Target, a GTP-binding protein from Oceanispirochaeta crateris: MGPLLKKKICLLGSFGVGKTSLIRQYVSHVYSEEYISTIGVHISKKELILPSGTELSLLIWDLEGQDEIHDFSKNYLKGMSAYFLVADGTRAETLMTAQNLYQSLAGEYSDIPSILILNKNDLSEKWQLDESQYSDFIQDGIEVIQTSAKTGDGVEAGFLSLAEKVTGL

Starting binder, a nanobody: QVQLQESGGGLVQAGGSLRLSCAASGTLSSNNIMGWYRQAPGKERELVAGIASDGSTKYADSVKSRFTISRDNAKNTVYLQMNSLKPEDTAVYYCAAFDLSLDLKLYWGQGTQVTVSS

The predicted pose of the binder on its target:
């Protein structure tokens, strides 16, 4: 008997913030190279058992992040149960992109959970962010997690936290 | 199960036109994309044009303004009108359907040959 729940989550953010690396740190394989070449998204699958005992299959969609919206972008987001907004903590402009993406999704997707990921915390001397720059996320109740796709710090915790939010636990 | 059947391929002189059709049997979810891909000998399969169930379209740069994709949702059929054909358009053209539901299914047709002679 397979997993009892399937949930779709998306990772959003600009180029170079490390979305693909975060996924690779969390999962051991991609779903299919054919999907990558044909629809232009990276999809991975992770099966897990939550602390509650709930069996969950996550479909993890790595949308090509950009300032450009693809014609099919709306279709790729459809049906997502949660999303990560990913920024590079060493490049403050990537946080502004995450803020703009958050605002563009708030109308249609206001009811689904999101987490702000501030990636590359292994580069502490190059870190450009302080809490005042993302306080609006905190005020909206959005969890903020620092990660490193290079060291793995925060990655498992971030995905587990989002997974618990999509199951309502 | 979805099965795709292409038709409309053939031989045509440069500058000519062809219309490809692809009928899907079975049921796709409400969130799906149908489209046309092509593969020339020795090359990788590449997107030509796609159309989502909501009417959104995407075209490869090489075919913009010459090709038009359209869709009849009631018949589960997608069409590719190919005008101003060039010898480099010669390829096997495949219909594809992407069911973007949580089961995430990809279906391919058998392919139809398009040959553009100079």
């Amino acid at each position: 008997m397979g997993p009892l729940l399937k949930k779709k989550i998306c990772l959003l953010g600009s180029f170079g913030v490390g979305k693909t690396s975060l996924i690779r740190q969390y999962v051991s394989h991609v779903y299919s190279e054919e999907y990558i070449s044909t629809i232009g998204v990276h999809i991975s699958k992770k099966e897990l058992i939550l602390p509650s005992g709930t069996e969950l299959s996550l479909l993890i969609w790595d949308l090509e992040g950009q300032d450009e919206i693809h014609d099919f972008s709306k279709n790729y987001l459809k049906g997502m149960s949660a999303y990560f907004l990913v920024a590079d903590g060493t490049r403050a402009e990537t946080l502004m992109t995450a803020q703009n993406l958050y605002q563009s999704l708030a109308g249609e997707y206001s009811d689904i959970p999101s987490i702000l990921i501030l990636n590359k915390n292994d580069l502490s001397e190059k870190w450009q962010l302080d809490e005042s720059q993302y306080s609006d996320f905190i005020q909206d109740g959005i969890e903020v997690i620092q990660t490193s796709a290079k060291t793995g710090d925060g990655v498992e915790a971030g995905f587990l936290s989002l997974a618990e939010k999509v199951t309502g636990l | 199960q979805v099965q795709l059947q292409e038709s409309g391929g053939g031989l045509v002189q440069a500058g000519g036109s062809l219309r490809l059709s692809c009928a899907a049997s079975g049921t796709l979810s409400s969130n799906n994309i149908m489209g046309w891909y092509r593969q020339a000998p020795g090359k990788e399969r590449e997107l030509v044009a796609g159309i989502a169930s909501d009417g959104s379209t995407k075209y490869a740069d090489s075919v913009k303004s010459r090709f038009t994709i359209s869709r009849d949702n009631a018949k589960n059929t997608v069409y590719l009108q190919m005008n101003s054909l060039k010898p480099e358009d010669t390829a096997v053209y495949y219909c594809a359907a992407f069911d973007l539901s949580l089961d995430l299914k990809l279906y391919w047709g058998q392919g139809t040959q398009v040959t553009v002679s100079s």

The site spans helical residues (E34, Y35, T38, I39, D71, F72, N75, Y76), strand residues (including K6, K7, I43, K45, S57, L59 and W61) and the loop residues Y31 and K78. Names like these always denote the target, while binder residues are given as positions. Both chains are numbered sequentially, without an antibody scheme.

All structures and binding outcomes here are computed predictions, not laboratory measurements. Each step modifies the incumbent, the best design so far, and is compared with it.

## Step 1: Positions 56, 103, 104

What happens with S to T at position 56, D to F at 103 and L to R at 104? The trio is predicted to diminish binding sharply, and no reliable pose emerges. In CDR3, the aspartate formed a salt bridge with K6, and the leucine lay against Y31, Y35, I43 and W61. Removing a charge pair and putting charge on that hydrophobic patch could both hurt.

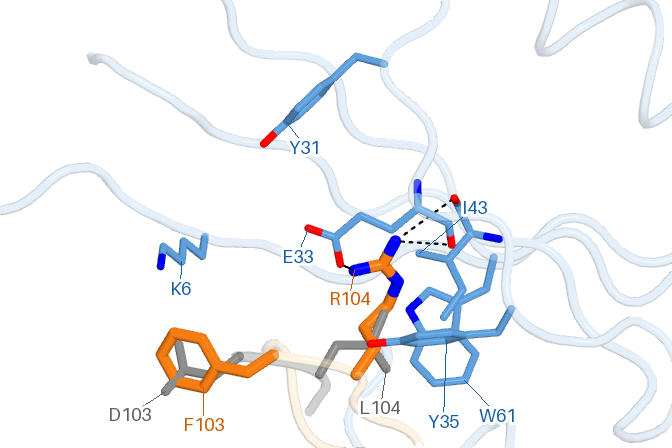
Substitutions at binder positions 103 and 104 near K6, Y35 and W61, with old side chains gray, new ones orange and target residues blue. Only one of the repeated predictions is pictured each time, with dashes for its possible hydrogen bonds; the text counts only contacts that most of the models share.

## Step 2: Positions 56, 102

How about S to R at position 56 with L to F at 102? Predicted binding falls steeply. The serine in CDR2 touched F72, and the leucine met K6, K8 and L59. Both replacements are bulkier, but without a dependable pose neither can be singled out.

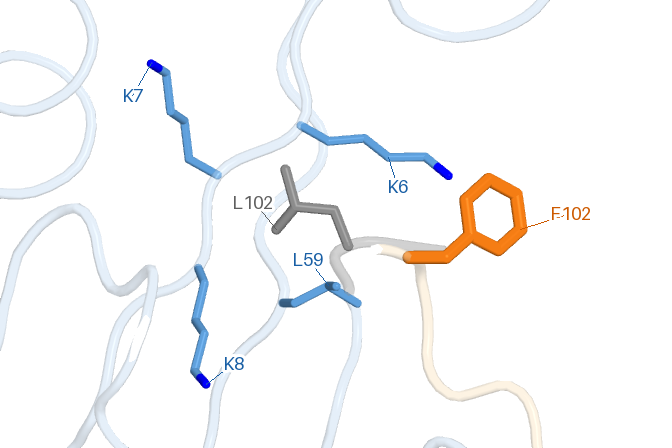
L to F at position 102 near K6, K8 and L59, with the variant laid onto the earlier pose.

## Step 3: Positions 33, 102, 104

Does the site welcome I to P at position 33, L to Y at 102 and L to W at 104? These are predicted to diminish binding greatly, leaving the pose uncertain. Proline may distort CDR1 where isoleucine met F72 and Y76, and the two large rings may crowd the target's strands.

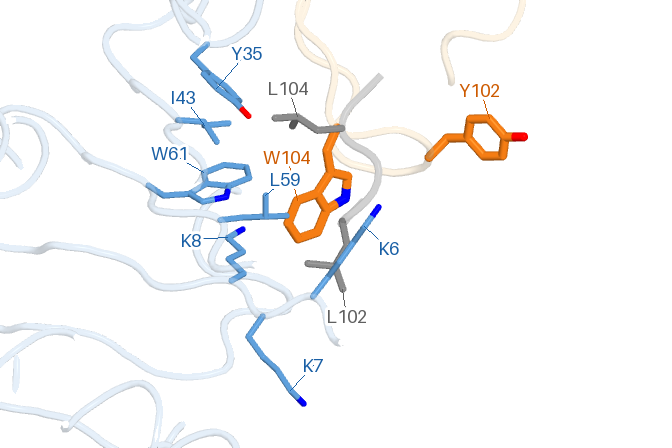
Substitutions at positions 102 and 104 near K6, L59 and W61.

## Step 4: Positions 31, 33

What follows from N to K at position 31 and I to A at 33? Modelled binding drops heavily, again without a credible pose. The asparagine hydrogen-bonded to N75, and lysine would bring like charge near K78. Alanine probably covers less of F72 and Y76.

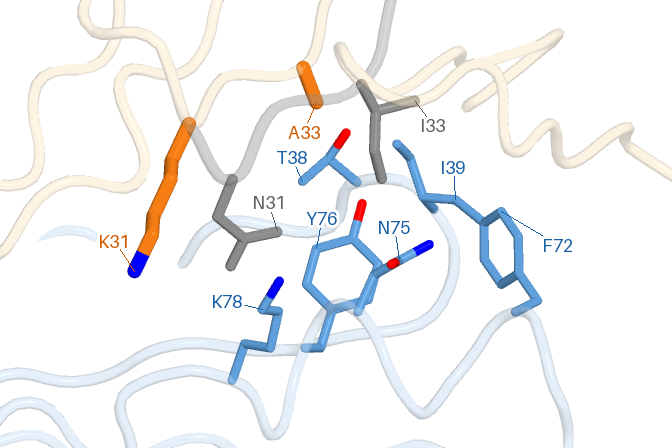
Substitutions at positions 31 and 33 near F72, N75, Y76 and K78.

## Step 5: Positions 30, 52, 105

Where do S to V at position 30, A to V at 52 and K to R at 105 lead? They are predicted to diminish binding. Position 52 adds S73 and N75 to its F72 contact, but position 31 loses a hydrogen bond to N75, position 100 leaves N75 and position 104 leaves W61. The valine may displace more than it adds.

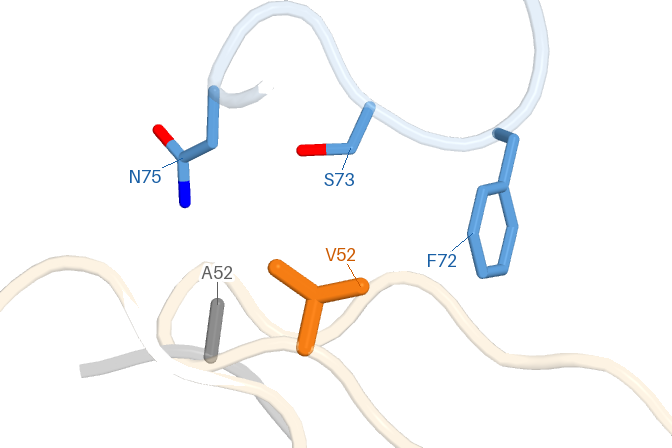
A to V at position 52 near F72, S73 and N75.

## Step 6: Positions 30, 33

What comes of S to D at position 30 with I to L at 33? The pair is predicted to boost binding and becomes the incumbent. Leucine keeps F72 and trades Y76 for I39, while aspartate makes no lasting contact. Leucine's shape may fit better, though the two effects cannot be separated.

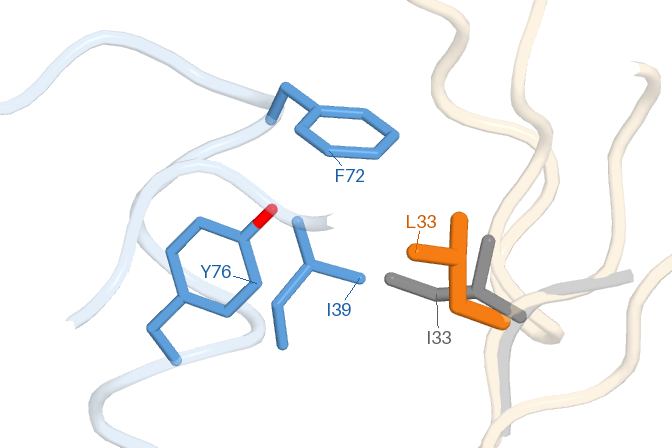
I to L at position 33 near I39, F72 and Y76.

## Step 7: Positions 52, 54, 104

How does the incumbent take A to V at position 52, D to F at 54 and L to I at 104? Binding is predicted to diminish severely, with no trustworthy pose. In the incumbent, positions 52 and 54 lie by N75, and 104 rests on I43, L59 and W61. Extra bulk beside N75 is one possible cause.

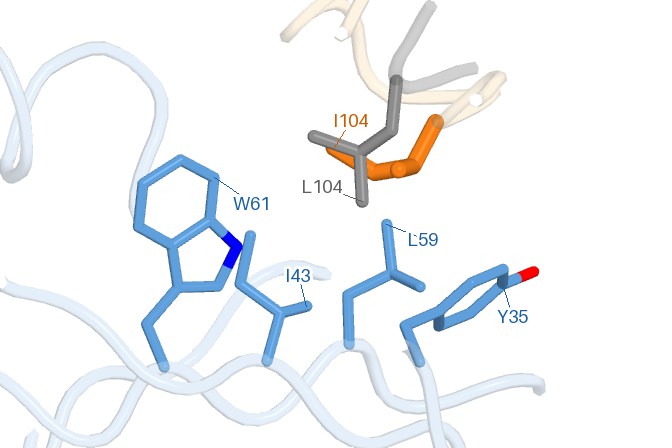
L to I at position 104 near I43, L59 and W61.

## Step 8: Positions 31, 52, 100

And N to T at position 31, A to S at 52 and L to F at 100? Expected binding declines. Yet threonine keeps K78, serine gains a hydrogen bond to N75, and phenylalanine extends from W61 to N75 and Y76. These contacts do not explain the loss.

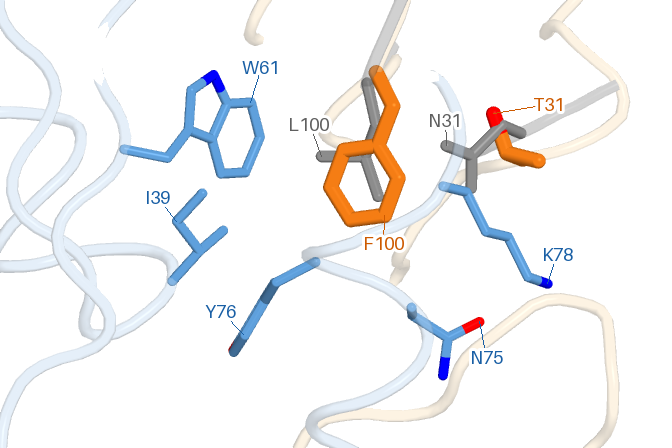
Substitutions at positions 31 and 100 near W61, N75, Y76 and K78.

## Step 9: Positions 56, 98

What do S to T at position 56 and F to V at 98 do? Together they are predicted to diminish binding substantially. The pose shifts, and position 56 exchanges F72 and a hydrogen bond to N75 for contact with S73. Position 98 moves from I39 to Y35, and the framework tyrosine at 37 loses its bond to the T38 backbone. The phenylalanine may have been setting the binder's placement.

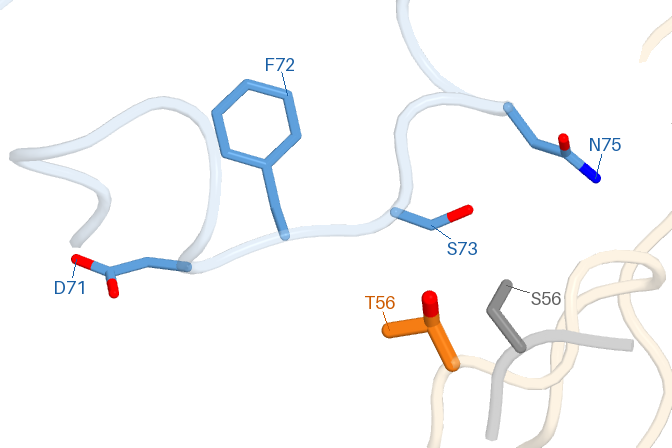
S to T at position 56 near F72, S73 and N75.

## Step 10: Positions 31, 104, 106

What is the effect of N to A at position 31, L to I at 104 and L to F at 106? Predicted binding is essentially unchanged, so the incumbent stays. Isoleucine retains the leucine's partners and adds Y35, while phenylalanine spreads over E34, Y35, T38 and I39. Looser contact at positions 31, 33 and 102 may offset these gains.

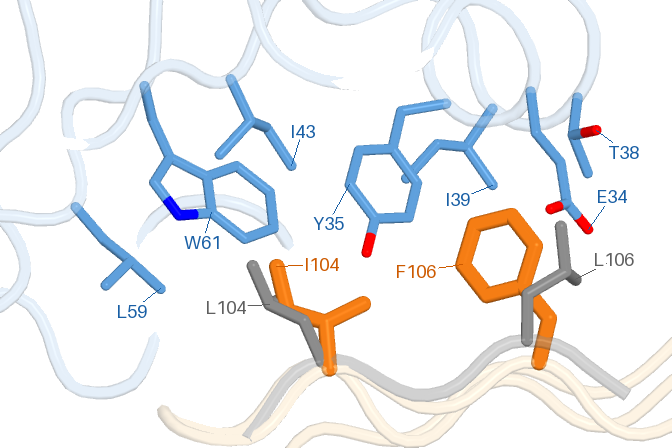
Substitutions at positions 104 and 106 near Y35, T38, I43 and W61.

## Step 11: Positions 52, 54, 98

How do A to F at position 52, D to N at 54 and F to L at 98 fare? The set is predicted to diminish binding. The new ring meets F72, N75 and Y76, and asparagine bonds to N75. However, the pose shifts, position 98 trades I39 for I36, and position 37 again loses the T38 backbone, which casts further suspicion on shrinking 98.

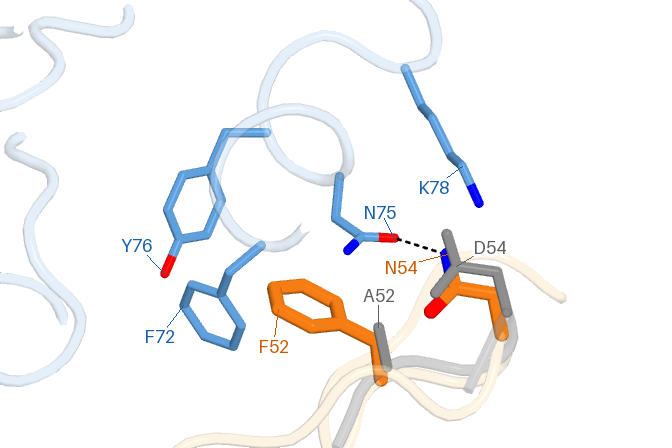
Substitutions at positions 52 and 54 near F72, N75 and Y76.

## Step 12: Positions 52, 56

What if A to F at position 52 comes with S to V at 56? Modelled binding holds level, and neither is kept. The ring adds Y76 and position 54 bonds to N75, perhaps compensating for the serine's lost hydrogen bond and position 33's departure from I39 and F72. Bulk at 52 thus appears tolerable.

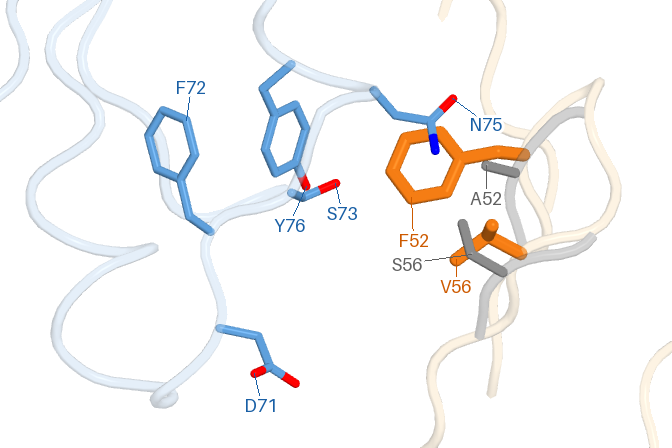
Substitutions at positions 52 and 56 near F72, N75 and Y76.

## Step 13: Positions 53, 100

What results from S to R at position 53 and L to M at 100? They are predicted to boost binding, and both carry forward. Arginine has no stable partner. Methionine extends from W61 to N75 and Y76, while position 98 gains W61. Phenylalanine reached the same three residues in step 8, so methionine's flexibility may matter, or the accompanying substitutions may.

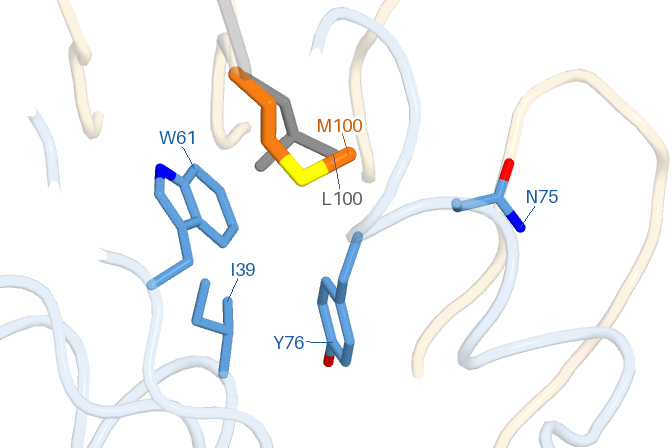
L to M at position 100 near W61, N75 and Y76.

## Step 14: Positions 57, 102, 104

Where do T to Y at position 57, L to F at 102 and L to T at 104 leave the design? Predicted binding rises, making this the incumbent. Position 57 still only grazes F72. Phenylalanine covers K6, K7, K45, S57 and L59, plausibly using the lysines' hydrocarbon stems. Threonine gives up much of the leucine's packing, but its backbone now bonds to Y31 as well as Y35, and position 106's backbone also bonds to Y35. The gain comes despite losing the K6 salt bridge. Unlike in step 2, the ring at 102 has a small neighbor at 104 and no arginine at 56, either of which might help.

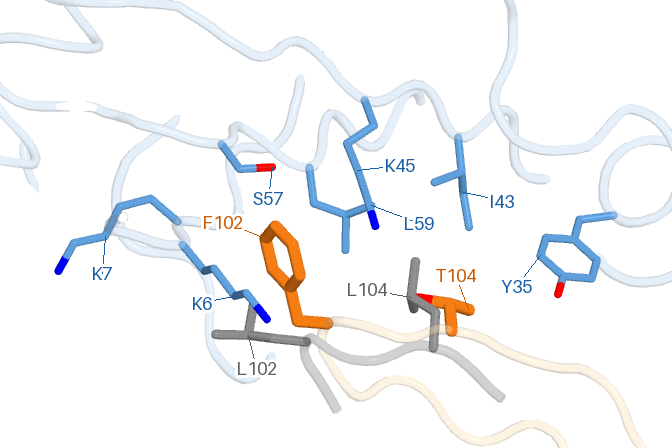
Substitutions at positions 102 and 104 near K6, Y35, K45 and L59.

## Step 15: Positions 102, 105

What about F to L at position 102 with K to P at 105? This is predicted to diminish binding dramatically. Leucine holds none of the ring's contacts, and position 106 loses its backbone bond to Y35. Since leucine made contacts here earlier, proline may be bending the loop away.

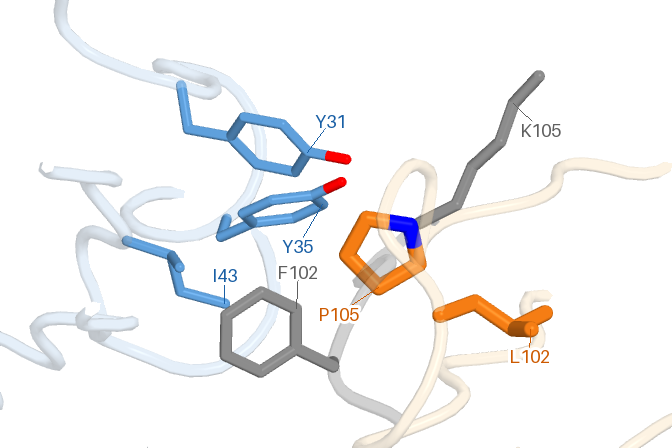
Substitutions at positions 102 and 105, with Y31, Y35 and I43 drawn and the old binder laid onto the new pose.

## Step 16: Positions 51, 98

How does the interface respond to I to F at position 51 and F to I at 98? Expected binding falls a long way. Position 51 skims F72 either way, but 98 keeps only I39, losing Y35 and W61. Position 37 releases T38, and the returning K6 salt bridge is apparently too little to compensate.

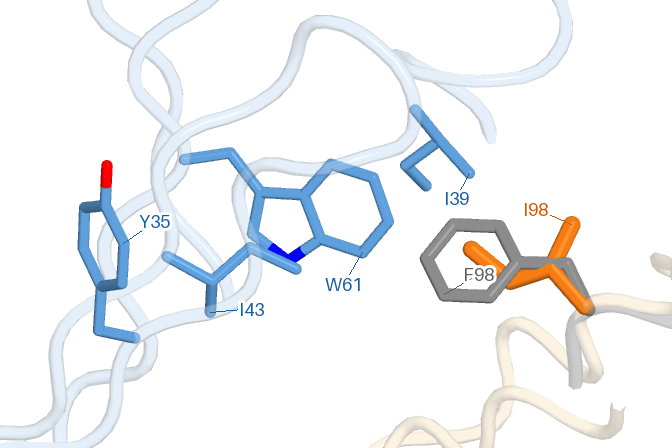
F to I at position 98 near Y35, I39 and W61.

## Step 17: Positions 98, 103

What changes with F to T at position 98 and D to H at 103? The pair is predicted to diminish binding strongly. Threonine abandons Y35, I39 and W61 to hydrogen-bond with T38, while histidine only brushes K6. The pose shifts and positions 52 and 100 leave N75, suggesting that a small polar group cannot replace the ring.

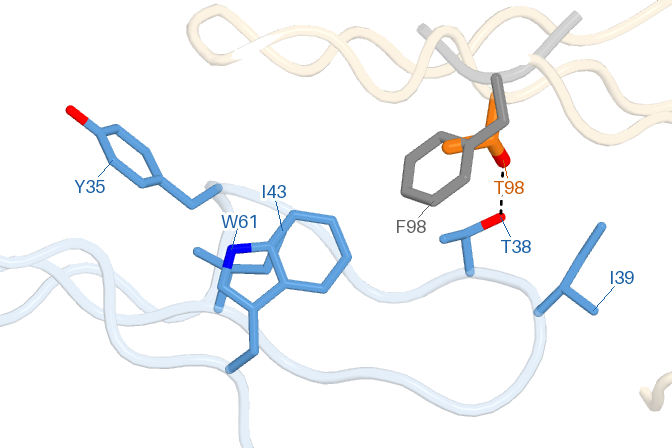
F to T at position 98 near Y35, T38, I39 and W61.

## What this target wants

The best design combines steps 6, 13 and 14, has a confidently modelled interface and is predicted to bind far better than the start: QVQLQESGGGLVQAGGSLRLSCAASGTLSDNNLMGWYRQAPGKERELVAGIARDGSYKYADSVKSRFTISRDNAKNTVYLQMNSLKPEDTAVYYCAAFDMSFDTKLYWGQGTQVTVSS

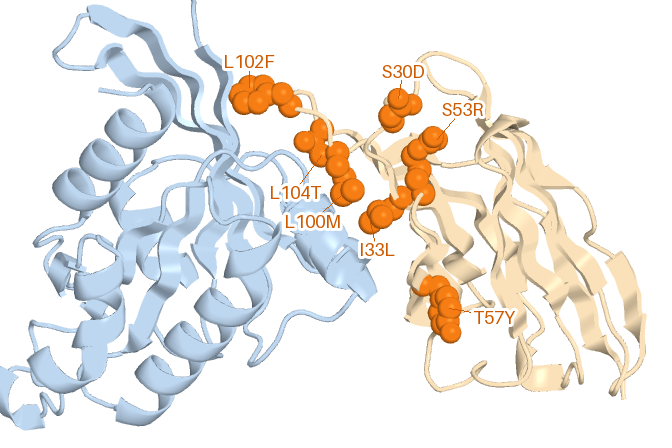
The final complex, with the target pale blue, the binder pale orange and side chains that differ from the start as orange spheres.

The predictions favor a hydrophobic CDR3: phenylalanine at 98 against Y35, I39 and W61, methionine at 100 across W61, N75 and Y76, and phenylalanine at 102 over L59 and the nearby lysines. Threonine at 104 and leucine at 106 accompany these, both bonding to Y35 through their backbones.

Around F72 and N75, the favored design has leucine at 33, alanine at 52, a hydrogen-bonding serine at 56 and lysine at 58. In the framework, tyrosine at 37 bonds to the T38 backbone and tryptophan at 108 to E34.

The clearest thing to avoid is a smaller side chain at 98, since all four such variants have weaker predicted binding. Proline at 33 or 105 and arginine or tryptophan at 104 also look unfavorable, though no substitution was tested alone. Added contacts are no guarantee of a predicted gain, particularly when existing ones are lost.